Designing a minibinder for an archaeal RelE/ParE toxin

How can a small protein grip a surface where positive and negative charges lie side by side with greasy patches? That is the problem posed by this site on an archaeal RelE/ParE family toxin, from a type II toxin-antitoxin system. Its helices, strands and loops mix arginine, lysine and glutamate with isoleucine and tyrosine, and any polar group that a binder buries here needs a partner to replace the water it loses.

The target sequence is: MFEFDLSDKFRKTLIKLSKKDPIIARAINRKIKEIINRSEEEIHIYKNLMHGLKNLKRVHITEWLIMTFEVDLENKIILFTNIASRDDVYKRK

The starting binder, 87 residues long, is: MKIRYKEVDYEDYSFEELLEILKKMSKKDLALFIYNTVDDFEGFDEFYEKAKNFAKNPEKISLKEILEFAEEFFKKVFEKEKELRKQ

Backbone model:
Amino acid sequence: MFEFDLSDKFRKTLIKLSKKDPIIARAINRKIKEIINRSEEEIHIYKNLMHGLKNLKRVHITEWLIMTFEVDLENKIILFTNIASRDDVYKRK
Amino acid sequence: MKIRYKEVDYEDYSFEELLEILKKMSKKDLALFIYNTVDDFEGFDEFYEKAKNFAKNPEKISLKEILEFAEEFFKKVFEKEKELRKQ
Repeated sequence: MFEFDLSDKFRKTLIKLSKKDPIIARAINRKIKEIINRSEEEIHIYKNLMHGLKNLKRVHITEWLIMTFEVDLENKIILFTNIASRDDVYKRK
Repeated sequence: MKIRYKEVDYEDYSFEELLEILKKMSKKDLALFIYNTVDDFEGFDEFYEKAKNFAKNPEKISLKEILEFAEEFFKKVFEKEKELRKQ
């Protein structure tokens, strides 16, 4: 199991979503649990956000909402970096 | 675009248990779940176009056809996870 942390940006968005939509906040938490429980070998099943960003990965929370995370295999730590719309996740990097 | 708030956690289930959960989903929800999973995972590009088409027009496809596609896709996902765990 990976250790994990949340970026400041991620925490702010998650707090906002938890107040507005508890169901989507629960979906985010379940996806975090799925990801951190992957082995170091299995974590590679997730696609990278962009071709050149080998350690920055993405998953859907809903059909339009994307969660991004960075994998540090050396330290066995995952940093959850952002939650944004599909349109916004590619623009704000 | 509509937000869907239900989630299927396939990691907690055997392949057979996942299929039983998928049978309980609406056709629209199932099509979207499959499409998102195909798009999240590396190495499943062969499923991408069909999954995308199902999600765009779920009303044009029978539940049987979507479930058969889901069975084929998730069988390969479980095989890939098993392969990765052996490494």

All structures and outcomes here come from computation, and none from experiment. Each design makes one change to the best design so far, initially the starting binder, and is compared with it.

1. What does D40Q do? In the binder's second helix, D40 forms a salt bridge with the target's R58, lies against V59 and H60, and hydrogen-bonds to both the side chain and backbone of H60. Its own backbone bonds to that of the target's K47. The design ranks far lower, and the change is dropped. No reliable binding arrangement emerges, so there are no new contacts to inspect. Glutamine is neutral and one carbon longer, and probably cannot reproduce the close hydrogen bonding of aspartate.

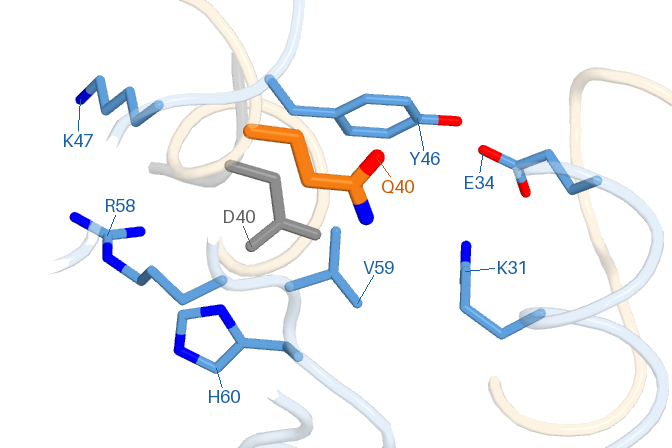
D40Q is overlaid on the earlier pose near target K47, R58, V59 and H60, with the old side chain gray, the new one orange and target residues blue. Each close-up shows one of several predicted models, with close polar atoms joined by dashes; the text follows the consensus of the predictions, so the two can differ.

2. How does K2R compare? K2 sits in a loop at the start of the binder and makes no lasting contact with the target. The ranking is essentially unchanged, and lysine stays. R2 also finds no regular partner, as might be expected when one positive side chain replaces another away from the interface. Elsewhere, the binder's D40 loses its close packing against the target's H60, with no evident cost.

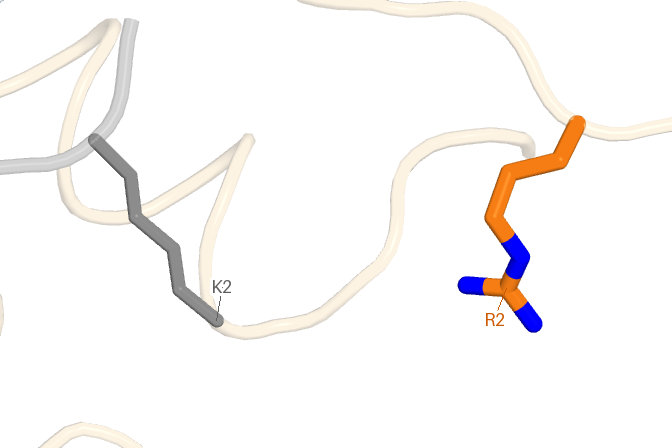
K2R is shown with the old binder overlaid on the new pose and no target residue near enough to draw.

3. What follows from D40P? The change replaces the helical aspartate that engages the target's K47, R58, V59 and H60. Predicted affinity is much lower, so D40 is retained. The complex can no longer be modelled with confidence. Proline has no carboxylate and no backbone NH, and it tends to distort helices. Since glutamine also fares badly, losing aspartate's particular hydrogen bonds may be explanation enough.

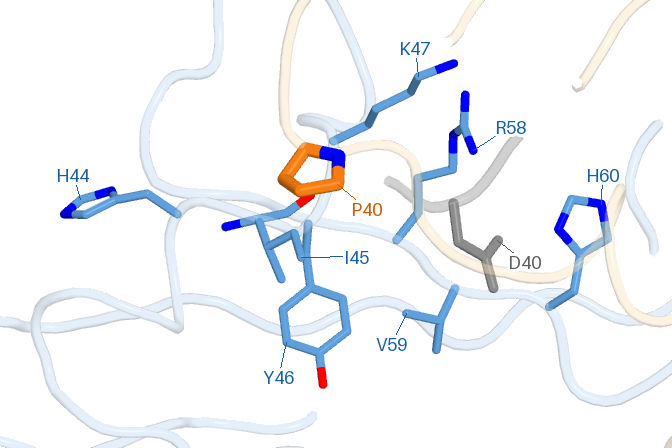
D40P is overlaid on the earlier pose beside target Y46, K47, R58, V59 and H60.

4. What is the effect of N36D? N36, a turn earlier in the binder's second helix, rests against the target's H60. The change is predicted to diminish binding sharply and is discarded. The binder's placement becomes uncertain. Aspartate has nearly the shape of asparagine, which points to charge as the cause: a carboxylate here may be costly to bury, and the target's E63 is nearby.

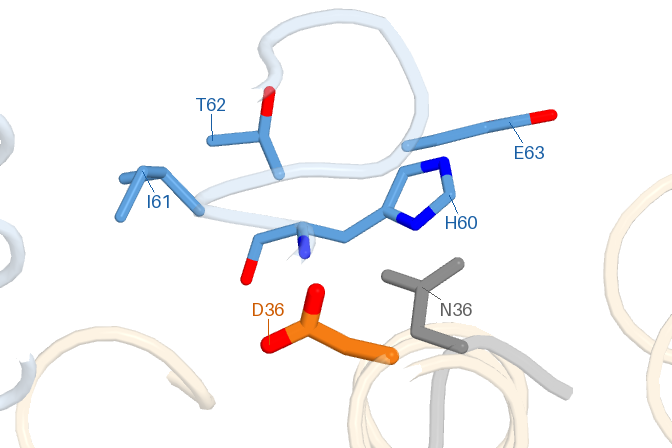
N36D appears with target H60, I61, T62 and E63.

5. Where does L84D lead? L84, in the binder's fourth helix, leans on the target's E42. This design ranks far below the best design so far, which stays in place. It yields no trustworthy model of the complex. A likely reason is that aspartate removes a nonpolar contact and puts a negative charge beside a glutamate.

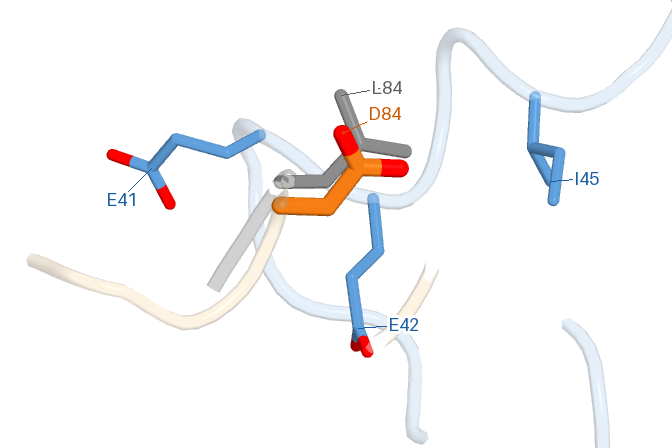
L84D is overlaid on the earlier pose near target E41, E42 and I45.

6. How does N36K fare? It puts a long, positive side chain where the binder's asparagine touches the target's H60. Predicted affinity falls steeply, and the change is set aside. No dependable bound position is found. Lysine might in principle pair with the target's E63, but both charges have now done poorly here, suggesting that this spot beside H60 prefers an uncharged residue.

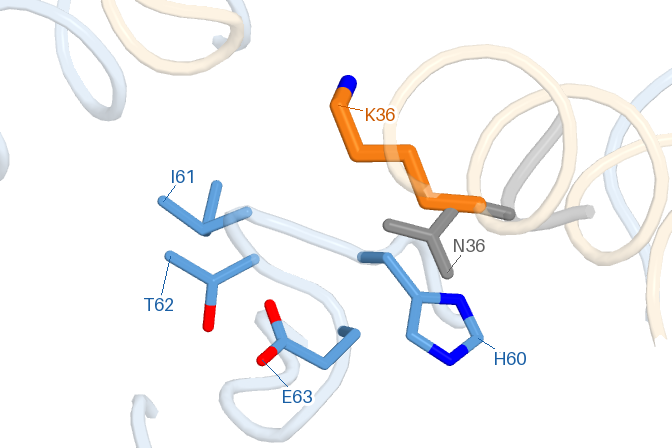
N36K is drawn alongside target H60, I61, T62 and E63.

7. What happens with K80S? K80 belongs to the binder's fourth helix and has no consistent partner on the target. The design ranks much lower, so lysine is kept. The model no longer places the binder convincingly, and the contacts do not explain why. Serine favors helices less than lysine does, so an effect on the binder's own fold is one possibility.

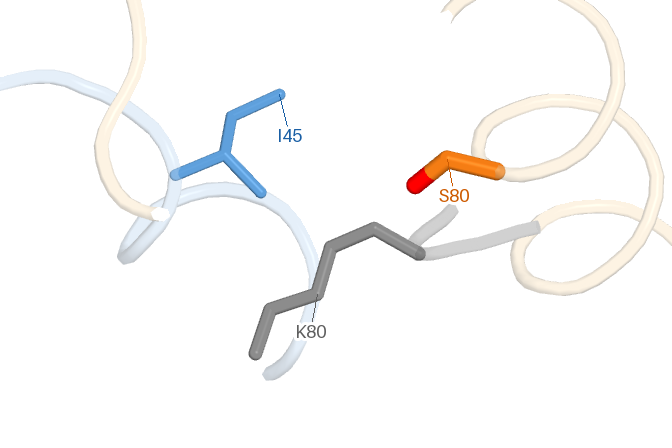
K80S is shown with target I45.

8. What comes of D39Q? D39, in the binder's second helix, forms salt bridges with the target's K47, R58 and R86. It also touches H60, and its backbone hydrogen-bonds to K47 and R58. The change is predicted to diminish binding greatly and is not kept. How the variant would sit is unresolved. A neutral amide cannot balance this cluster of positive charges, which probably accounts for the loss.

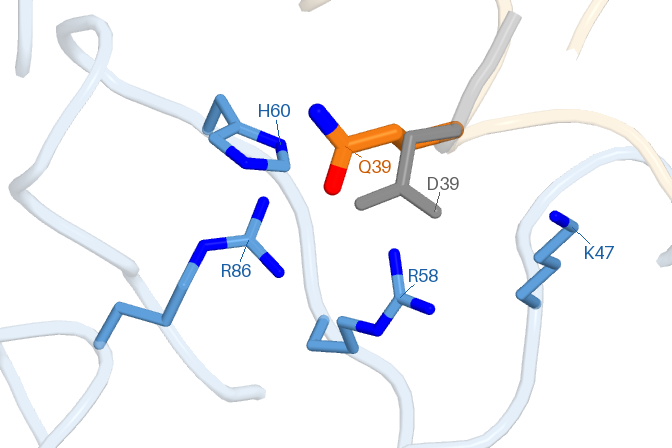
D39Q is overlaid on the earlier pose among target K47, R58, H60 and R86.

9. How does L84F turn out? The binder's leucine against the target's E42 gives way to a larger, aromatic side chain. Predicted affinity is far lower, and L84 remains. There is no credible complex to examine. With aspartate also disfavored, the position seems to need the right shape as well as nonpolar character, and a rigid ring may not fit.

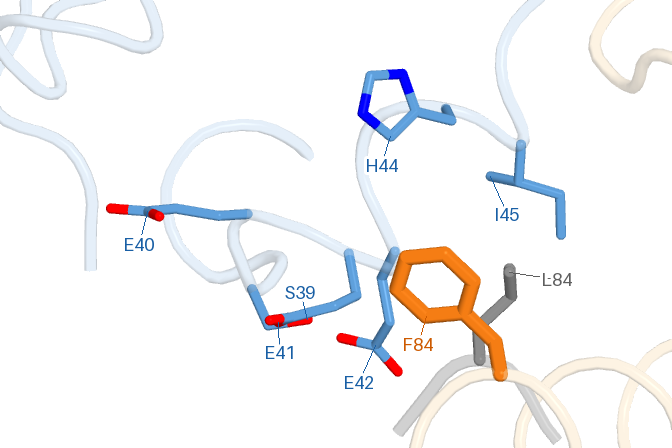
L84F is overlaid on the earlier pose next to target E41, E42, H44 and I45.

10. What is the result of E81Y? E81, in the binder's fourth helix, makes a salt bridge with the target's R38. The design ranks far lower, leaving the starting binder as the best design so far. Its docking is too uncertain to give contacts. Tyrosine removes the charge and adds a bulky ring, and this design alone cannot separate the two effects.

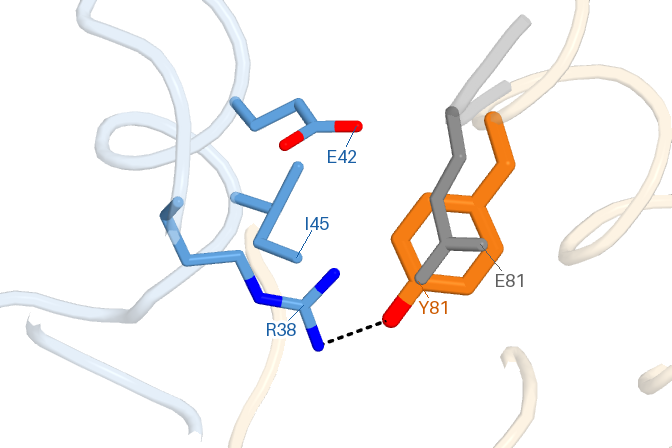
E81Y appears beside target R38, E42 and I45.

11. What does E11H do? E11, in a loop of the binder, lies against the target's E34, bringing like charges together. The change is predicted to boost binding and is carried forward. H11 still touches E34, and a mostly neutral histidine presumably relieves the repulsion. Nearby, the binder's Y5 gains hydrogen bonds to the side chain and backbone of the target's E63, and its K6 settles against T62. The design gains despite losing the salt bridge from binder D40 to target R58.

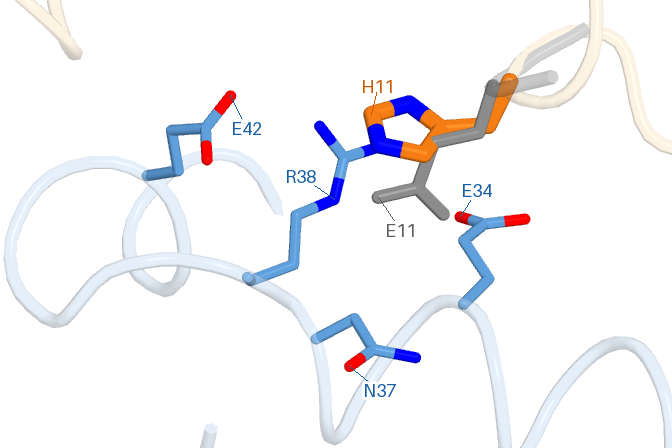
E11H is drawn with target E34, N37, R38 and E42.

12. With H11 in place, how does K6Y compare? In the binder's opening loop, K6 touches the target's T62, and its backbone hydrogen-bonds to R30. The design ranks higher and becomes the best design so far. Y6 preserves both contacts and also reaches the target's I23, I24 and A27. These form a nonpolar patch on a helix, which an aromatic ring probably covers better than a charged lysine can.

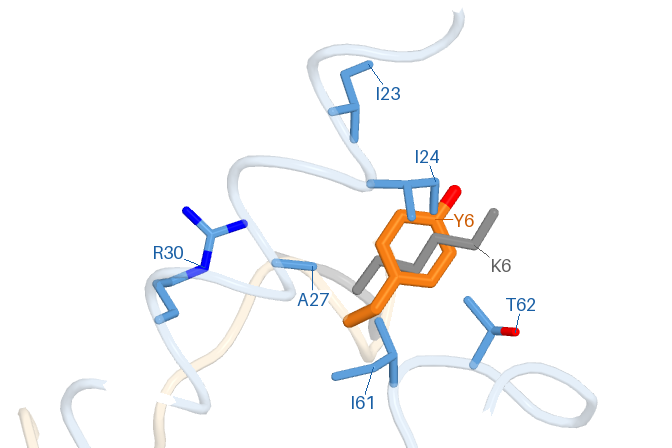
K6Y is shown among target I23, I24, A27, R30 and T62.

13. What follows from N36L? The binder now carries H11 and Y6, and its N36 still rests on the target's H60. Predicted affinity is higher, and leucine is adopted. L36 contacts both H60 and E63. Elsewhere, binder D40 regains its salt bridge with target R58 and binder F44 meets target I45, while Y5 loses its bond to the side chain of target E63. Leucine can cover the histidine ring without burying a charge, which would fit the poor showing of aspartate and lysine, although those were tried on the starting binder.

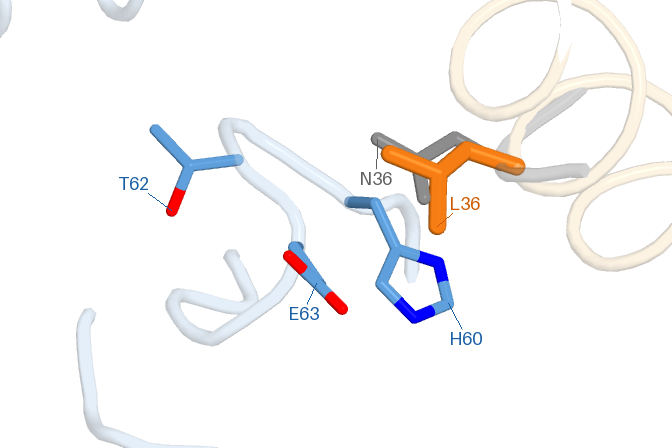
N36L appears with target H60, T62 and E63.

14. How does F41L fare? F41, in the loop after the binder's second helix, nestles against the target's I45 and Y46. This design ranks higher, so L41 joins H11, Y6 and L36. Leucine keeps the contact with I45 but gives up Y46. Meanwhile, the binder's D9 comes against the target's R30 and forms a salt bridge with K31, and D40 packs against H60 again. The local contacts do not explain the gain, but a smaller side chain may let the binder seat more closely elsewhere.

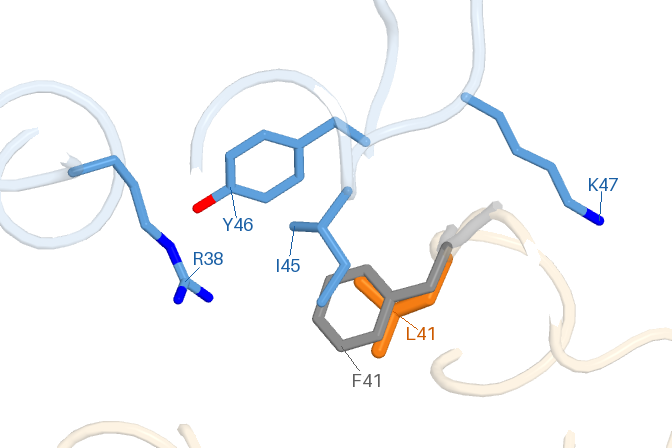
F41L is drawn near target R38, I45, Y46 and K47.

15. What is the effect of E42Q in the binder? This loop glutamate touches the target's I45 and K47 and shares a backbone hydrogen bond with I45. Predicted affinity is about the same, and the change is not adopted. Q42 makes the same contacts. The position appears to work through its backbone and general shape, with little need for charge.

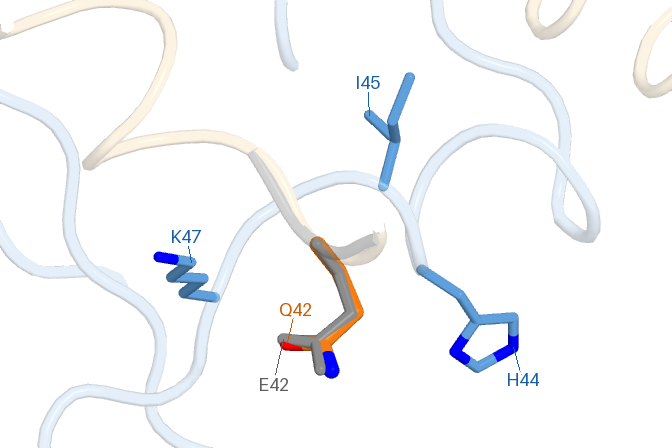
Binder E42Q is shown beside target H44, I45 and K47.

16. What happens with E81Q? The binder's E81 pairs with the target's R38 and by now also touches I45. The design ranks about level with the best design so far, so glutamate stays. Q81 replaces the salt bridge with a hydrogen bond to R38, while both it and the binder's L84 lose contact with I45. A neutral partner of similar size seems sufficient for R38. The trouble with tyrosine may therefore be its bulk, though it was tried before the other changes.

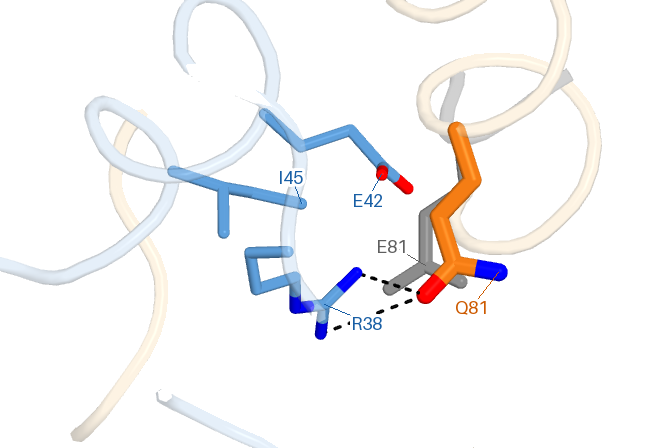
E81Q appears with target R38, E42 and I45.

The best design overall is design 14, which combines K6Y, E11H, N36L and F41L. It ranks far higher than the starting binder, and its interface is predicted with confidence.

Its sequence is: MKIRYYEVDYHDYSFEELLEILKKMSKKDLALFIYLTVDDLEGFDEFYEKAKNFAKNPEKISLKEILEFAEEFFKKVFEKEKELRKQ

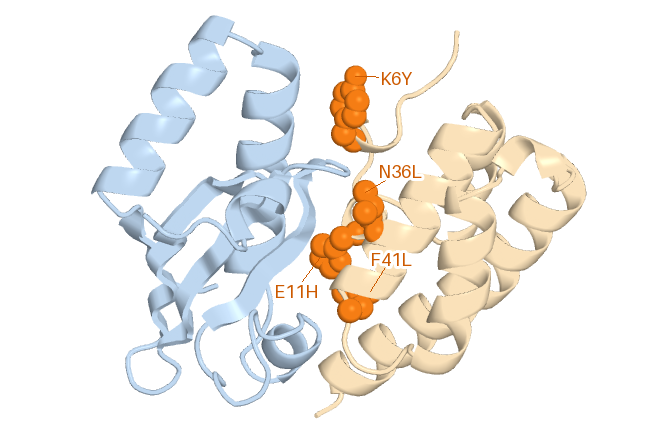
The whole final complex shows the target in pale blue and the binder in pale orange, with side chains that differ from the start as orange spheres.

What does this target want from a binder? The predictions favor aspartates at binder positions 39 and 40, the first meeting the charges of target K47 and R58 and the second hydrogen-bonding to H60. Around them, they favor well-fitted nonpolar side chains: an aromatic ring at 6 over target I23 and I24, and leucines at 36 against H60 and E63, at 41 against I45, and at 84 against E42 and I45. Position 11 does better with histidine than with glutamate beside target E34. Glutamate and glutamine serve about equally at 81, facing target R38, and at 42, which holds target I45 through its backbone.

The predictions disfavor replacing either central aspartate, putting either charge at 36, placing an acid opposite target E34 or E42, and introducing aromatic rings at 81 or 84. They also favor lysine over serine at 80, so a residue with no visible target contact is not necessarily free to change.